Target, a DUF2622 domain-containing protein from Burkholderiaceae: MESFLVRVELHGAADDDYEALHVQMAVFGFWRTITDTKGVTYELPPATYWGQSQYGTSRVVDFAHAACSIVGRRASIVASLTADTWFNGLKRV

Starting nanobody, numbered sequentially along the chain: QVQLVESGGGLVQPGGSLRLSCAASGFTFSDYVMNWYRQVPGQGLEWVTSIFPDGFILYADSVKGRFTVSRDNPKSTVSLQMNSLKPEDTGVYYCMAALLSDGGNKHWGQGTQVTVSS

Predicted starting complex, target first:
């Protein structure tokens, strides 16, 4: 299992579209939150997702594309395999 | 012309089984993620399962272990085997095709009714 950070920009979207996207991304195992090594959970920046997959970045992009298709929007998507993730300034959930 | 036609719905008792089928035409079926959704009365559409062009499958937690999706690319069909049916599985089941590479290109069927009741 590898960890991935995914950023999605829906084209021409309203706030409700992003809410629907968050639900579908979570169904595919990609969450709007990240949990630190002490078990504290934080909200990621807008339309940024964290998740694990046994598949590579191209398949992770496929998952995000499928989620956007379900919402009904075209999107710009970037997925990165992460070896180490550091963050600051995130809101604790 | 693009067409998705669902079939196999009906009335069944709790614990029973149904097999839904969705026949596709008018597009390159092997390029699409095939999806099943259900409309529960009084609620929005609920995602049930997705099957990718290469056969990779995702299930909603509420149906995992009871439902099995499959696709036959040469015949342009997707099927949903539903076992151990519960009253909460009642709804209109829709087949939906979403182009993997373009989020704006999707097609819906007209739906088939599934009713789980004594």
């Amino acid at each position: 299992m590898e960890s991935f950070l995914v950023r999605v920009e829906l084209h021409g979207a309203a706030d409700d579209d992003y809410e629907a996207l968050h639900v579908q991304m979570a169904v595919f195992g990609f969450w709007r939150t990240i949990t630190d090594t002490k078990g504290v959970t934080y909200e990621l920046p807008p339309a940024t997702y964290w998740g694990q997959s046994q598949y590579g970045t191209s398949r992770v992009v496929d998952f995000a594309h499928a989620a956007c298709s379900i919402v009904g929007r075209r999107a710009s998507i970037v997925a990165s395999l992460t070896a180490d993730t550091w963050f600051n300034g995130l809101k604790r959930v | 012309q693009v067409q998705l036609v669902e079939s196999g719905g009906g009335l069944v008792q709790p614990g029973g089984s149904l097999r839904l089928s969705c026949a596709a035409s008018g597009f390159t079926f092997s390029d699409y993620v095939m999806n099943w959704y259900r409309q529960v009365p009084g609620q929005g559409l609920e995602w049930v399962t997705s099957i990718f062009p290469d056969g990779f499958i995702l299930y909603a937690d509420s149906v995992k272990g009871r439902f099995t999706v499959s696709r036959d690319n040469p015949k342009s069909t997707v099927s949903l085997q539903m076992n151990s049916l519960k009253p909460e599985d009642t709804g209109v089941y829709y087949c939906m095709a979403a182009l993997l590479s373009d989020g704006g290109n999707k097609h819906w069927g007209q739906g088939t009714q599934v009713t789980v009741s004594s």

All structures and outcomes here are model predictions, and none has been checked by experiment.

## Variant 1

If we introduce D54→G/F56→M into the nanobody's CDR2, should we expect it to improve?

Result: No, expect a decline. In the starting design, D54 forms a salt bridge with target R59, and F56 rests against target Y55 and F63. The variant gives up both the charge and the aromatic ring, and cannot be placed reliably on the target. Either loss could be responsible.

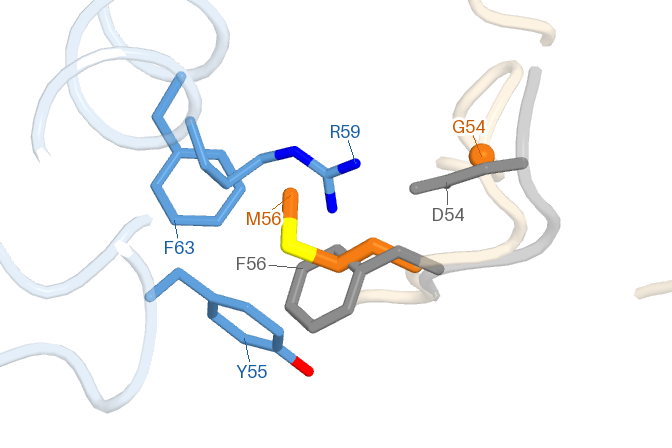
D54→G/F56→M laid onto the earlier pose near target Y55, R59 and F63, with old side chains gray, new ones orange and target residues blue. In every panel, a dashed line is a polar contact in that particular model; the text counts only contacts that most of the models share.

## Variant 2

What is the call on F52→Y/G103→F: keep, cut or indifferent?

Result: Cut; predicted binding worsens. F52 in CDR2 lies against target F63 and A66, while G103 in CDR3 skims target C68, S69, G72 and R73. No dependable binding pose emerges afterward. A hydroxyl may suit the nonpolar patch poorly, or the new ring may crowd CDR3.

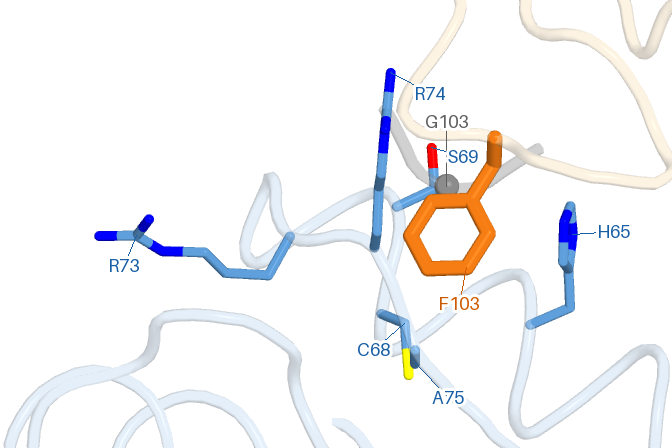
G103→F near target H65, C68, S69, R73, R74 and A75.

## Variant 3

Would you expect V33→L/F52→L to loosen the binder's hold?

Result: No, it is predicted to tighten it. V33 in CDR1 has no consistent contact, but the longer leucine reaches target A66 and I70, nonpolar residues on a helix. Position 52 trades target F63 and A66 for D62, and binder L58 picks up F63. The hydrophobic surface may be better filled, though neither edit can take sole credit. This becomes the current lead.

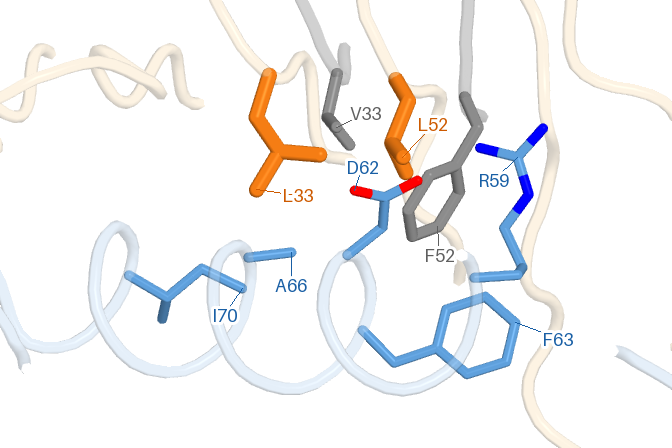
V33→L/F52→L with target R59, D62, F63, A66 and I70.

## Variant 4

What is the expected effect of D102→P on binding?

Result: It is expected to diminish binding sharply. D102 in CDR3, salt-bridged to target R74 at the start, only grazes it in the current lead. With proline, the binder's placement becomes uncertain. Losing so light a contact seems insufficient, so proline's rigid backbone may be distorting the loop.

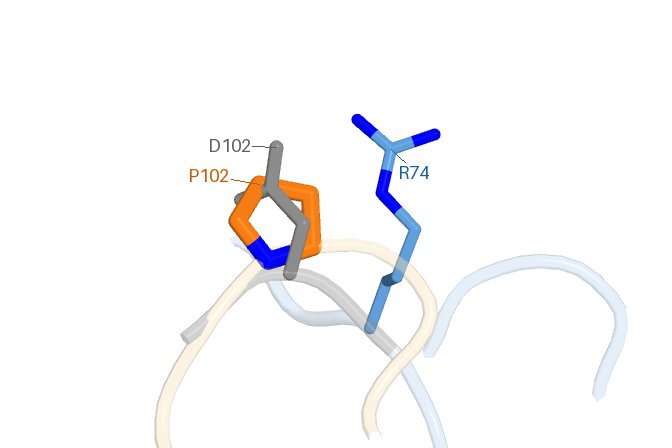
D102→P beside target R74.

## Variant 5

Should we expect I57→T/A98→V to improve the binder?

Result: Yes, improvement is expected. Position 57 in CDR2 has no regular target contact with either side chain. Position 98 in CDR3 meets target S69 both before and after. Valine offers more nonpolar surface, but the contacts do not explain the gain. Both edits join the current lead.

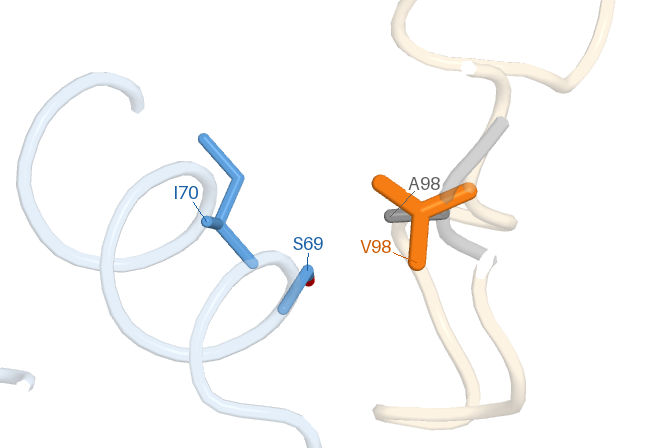
A98→V beside target S69 and I70.

## Variant 6

Keep, cut or indifferent: where does L58→Y fall?

Result: Cut; modelled binding worsens greatly. L58 in CDR2 nestles against target F28 and F63. Tyrosine retains both and adds a hydrogen bond to the backbone of F28, so the contacts alone would suggest a gain. The large, polar-tipped ring may fit these phenylalanines less comfortably than leucine does.

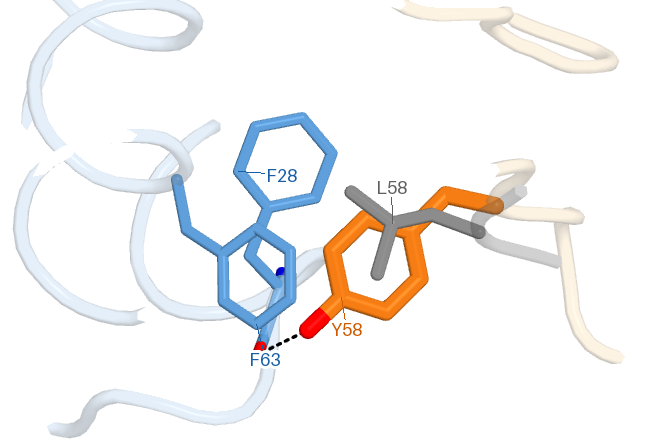
L58→Y with target F28 and F63.

## Variant 7

Would M96→K/G103→K, both in CDR3, loosen the hold?

Result: Yes, it is predicted to loosen. M96 sits against target I70, whereas K96 merely brushes target S69 and G72, and K103 loses glycine's faint contacts. The binder shifts: its N35 hydrogen-bonds to target S69 and its W47 reaches target Q24 and I70. However, binder L33 leaves I70, L100 leaves target A66, and K106 loses its hydrogen bond to the I70 backbone. A charge probably substitutes poorly for methionine here.

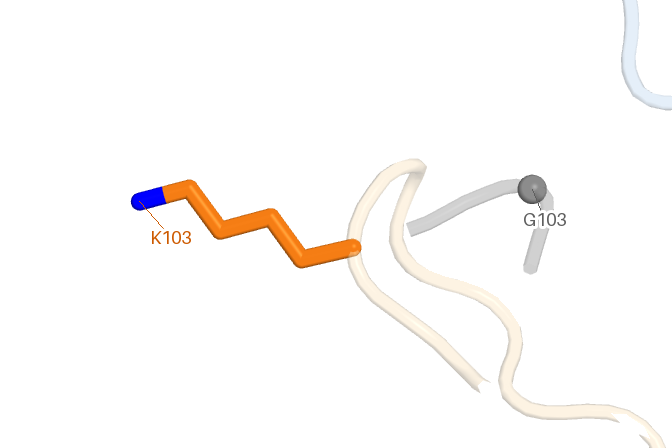
G103→K with the old binder laid onto the new pose and no target residue close enough to draw.

## Variant 8

In short, what should L99→I/G104→Y do to binding?

Result: It is expected to weaken it. Before and after, these CDR3 positions only graze the target, 99 at S69 and 104 at G72. The contacts offer no explanation, though replacing a flexible glycine or adding a branch near the backbone could strain the loop.

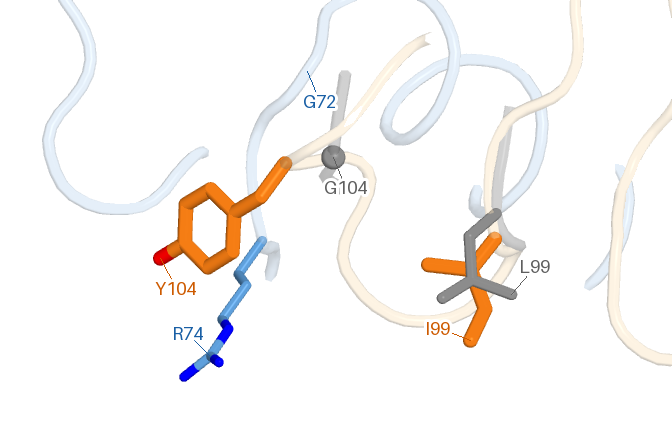
L99→I/G104→Y near target G72 and R74.

## Variant 9

If we introduce L58→S/S101→T, should the binder improve?

Result: No, expect a steep decline. S58 still touches target F28 and F63, and position 101 in CDR3 keeps its faint contact with target R74 while losing H65. Binder S50 and L52 gain contacts with target F28 and R59, respectively. Small, polar serine probably covers the two rings poorly, although the second edit may contribute.

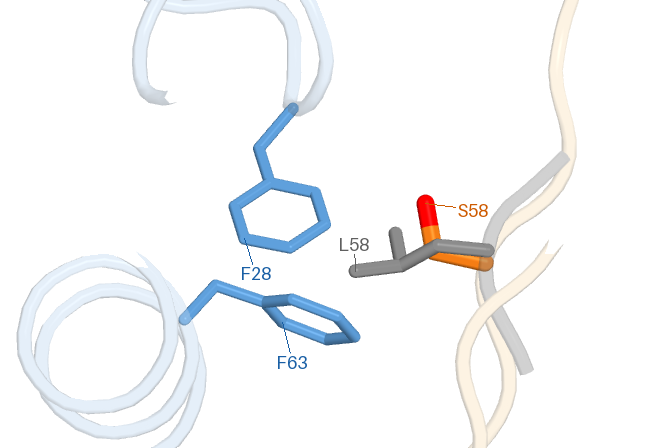
L58→S with target F28 and F63.

## Variant 10

What is the verdict on F56→W/G103→Q: keep, cut or indifferent?

Result: Cut; predicted binding is much worse. F56 spans target Y55, R59 and F63, but tryptophan retains only Y55 and R59. Q103 stays at the fringe, near target G72 and R74. The larger ring may sit awkwardly, or CDR3 may need its glycine.

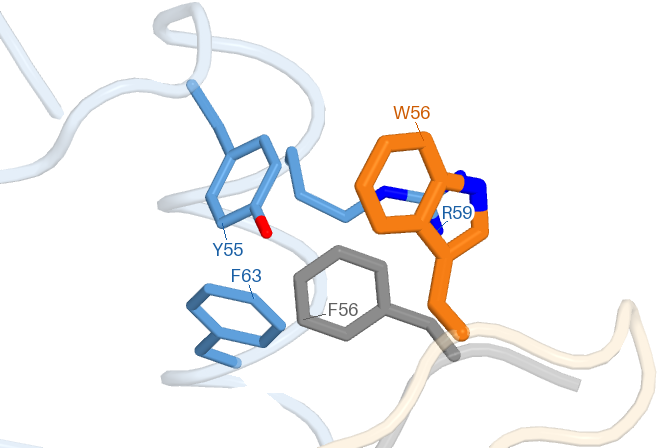
F56→W with target Y55, R59 and F63.

## Variant 11

Would reversing an earlier edit with V98→A loosen the hold?

Result: No, the predicted hold is essentially unchanged. Alanine meets target S69 just as valine does. Either small side chain seems adequate, which suggests that valine alone does not account for the gain in variant 5. The current lead keeps V98.

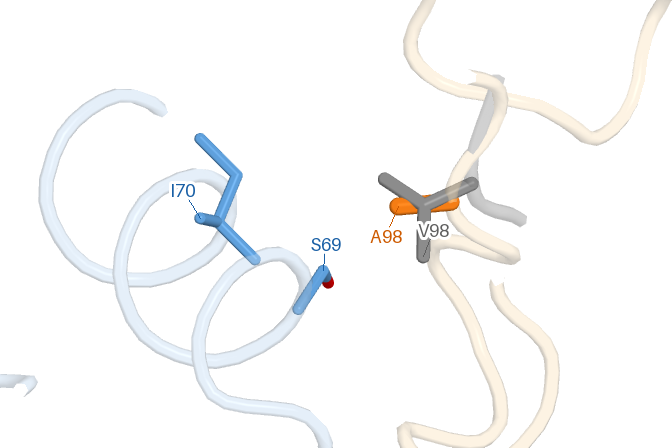
V98→A beside target S69 and I70.

## Variant 12

What effect on binding should L58→Y/G103→R have?

Result: It is expected to diminish binding greatly. Y58 again touches target F28 and F63 and hydrogen-bonds to the F28 backbone, while R103 finds no lasting partner. Binder D102 gains a salt bridge with target R74, but binder K106 loses its packing against target I70. Tyrosine alone is costly in variant 6, and arginine does not rescue it.

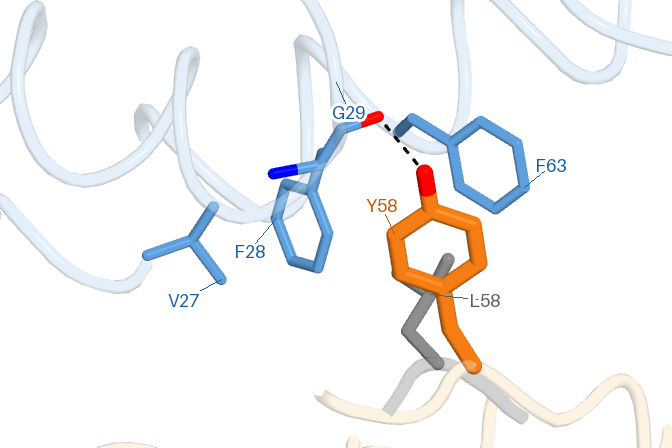
L58→Y near target V27, F28, G29 and F63.

## Variant 13

Should we expect an improvement from F56→Y/L99→R?

Result: No, expect no meaningful change. Y56 keeps target Y55 and R59 but drops F63, and R99 skims target S69 as leucine does. Binder L52 settles against target D62 and binder D102 pairs with target R74, while binder D54 comes near the like-charged D62. Gains and losses may cancel, and the current lead stands.

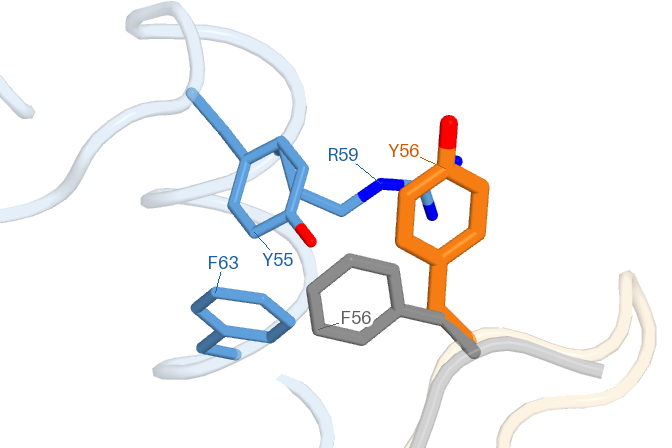
F56→Y with target Y55, R59 and F63.

## Variant 14

Is L58→I one to keep, cut or treat with indifference?

Result: Indifferent; predicted binding is flat. Isoleucine preserves the contacts with target F28 and F63, and binder L52 gains one with target D62. Alongside tyrosine and serine, this suggests that the site prefers a medium-sized aliphatic side chain, with some freedom in its branching. L58 stays.

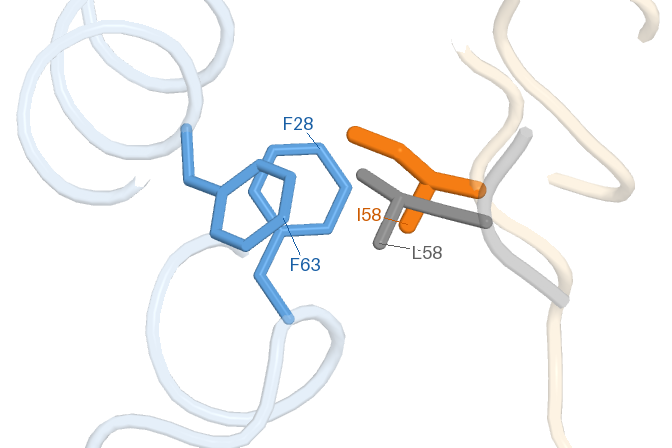
L58→I with target F28 and F63.

## Variant 15

Would you expect V98→L/G103→Y to loosen the hold?

Result: Yes, it is predicted to loosen considerably. L98 adds target I70 to its S69 contact. Y103 goes well beyond glycine's light touch, hydrogen-bonding to target H65 and lying against S69, R73 and R74. Yet binder L33 loses I70. The added bulk may disturb existing packing, so new contacts need not mean a better fit.

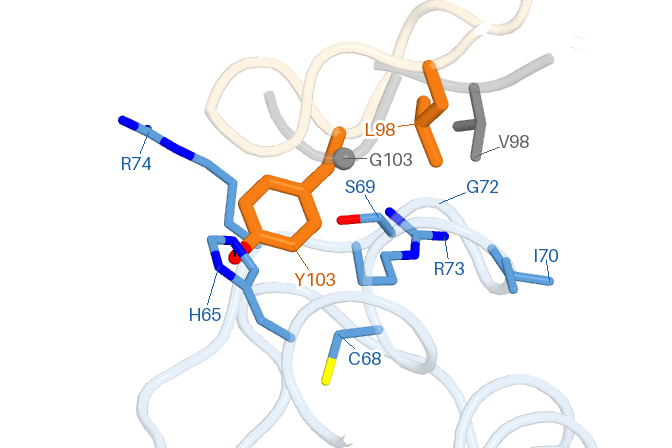
V98→L/G103→Y with target H65, C68, S69, I70, G72, R73 and R74.

## Variant 16

What is F56→V/G103→I expected to do to binding?

Result: It is expected to reduce it. V56 still reaches target Y55, R59 and F63, I103 leans on target R74, and binder L52 gains target F63. These contacts do not account for the decline. Valine's smaller surface or the loss of glycine's flexibility might.

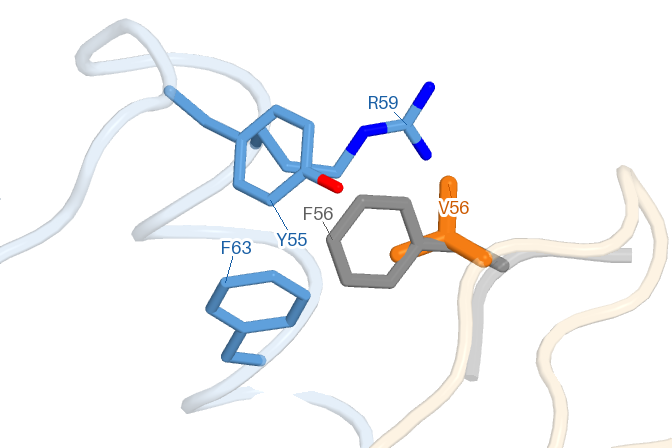
F56→V with target Y55, R59 and F63.

## Variant 17

If we introduce S50→W/G103→D, should we expect a better binder?

Result: No, expect a decline. S50 in CDR2 only brushes target F28, while tryptophan presses against target F63. D103 lies near target R73 and R74 without forming a salt bridge. Binder V98 gains target I70 and D102 pairs with R74, but binder L100 loses target H65. Every variant replacing G103 has fared worse, though always with a second edit that may share the blame.

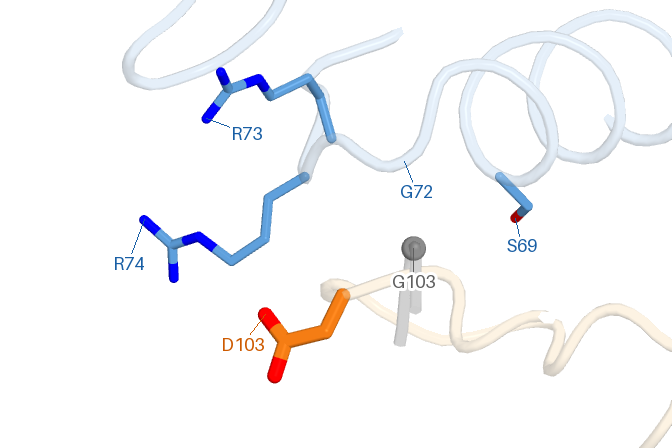
G103→D near target S69, G72, R73 and R74.

## Variant 18

What is the call on L33→K: keep, cut or indifferent?

Result: Cut; predicted binding falls steeply. L33 covers target A66 and I70, and with lysine the binder has no reliable position on the target. The likely cause is a charged group forced against a nonpolar patch, where it would shed water without gaining a partner.

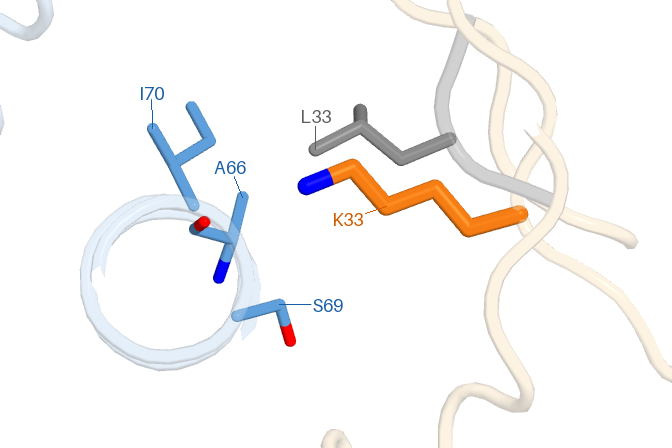
L33→K near target A66, S69 and I70.

## Variant 19

Would L52→W loosen the binder's hold?

Result: No, it is predicted to tighten it. L52 only skims target R59 and D62, whereas tryptophan spreads across target F28, F63 and A66. Binder V98 gains target I70 and D102 settles against target R74, although binder L33 gives up A66 and L100 gives up target H65. The broad ring probably fills hydrophobic space that leucine leaves open. This becomes the current lead.

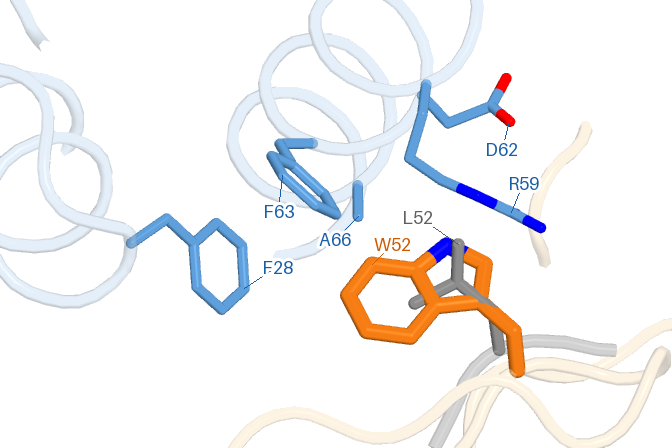
L52→W with target F28, R59, D62, F63 and A66.

## The final design

The best design overall carries V33→L/F52→W/I57→T/A98→V: QVQLVESGGGLVQPGGSLRLSCAASGFTFSDYLMNWYRQVPGQGLEWVTSIWPDGFTLYADSVKGRFTVSRDNPKSTVSLQMNSLKPEDTGVYYCMAVLLSDGGNKHWGQGTQVTVSS

It is predicted to bind far better than the start, and its interface is modelled with confidence.

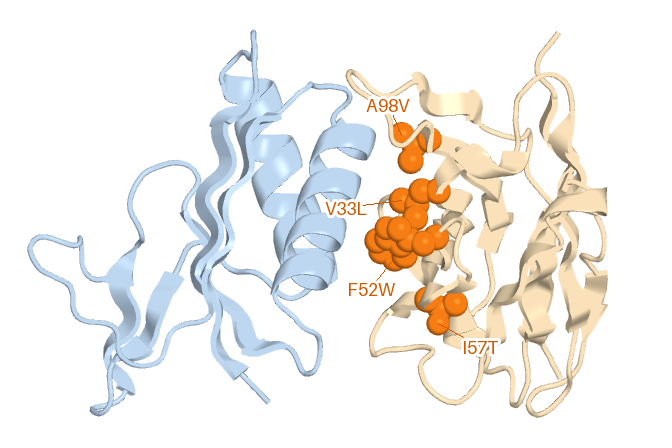
The final complex, with the target pale blue, the binder pale orange and side chains that differ from the start as orange spheres.

## What this target wants

The predictions favor hydrophobic coverage of the target's helical surface at V27, F28, F63, A66 and I70. On the binder, that means tryptophan at 52, leucine or isoleucine at 58, and leucine at 33. The unedited framework W47 covers target V27 and F28, and binder L100 covers target A66. Alanine or valine suffices at binder position 98, beside target S69.

Around this core, the favored design keeps an aromatic ring at binder position 56, with phenylalanine or tyrosine facing target Y55 and R59. Binder D54 pairs with target R59, D102 rests against target R74, and K106 hydrogen-bonds to the backbone of target I70.

Single edits argue against lysine at binder position 33, tyrosine at 58 and proline at 102. Paired edits suggest, less firmly, avoiding serine at 58, lysine at 96 and replacements for the glycines at 103 and 104. Overall, the predictions favor well-fitted nonpolar side chains in the core over extra bulk or hydrogen bonds at its edge.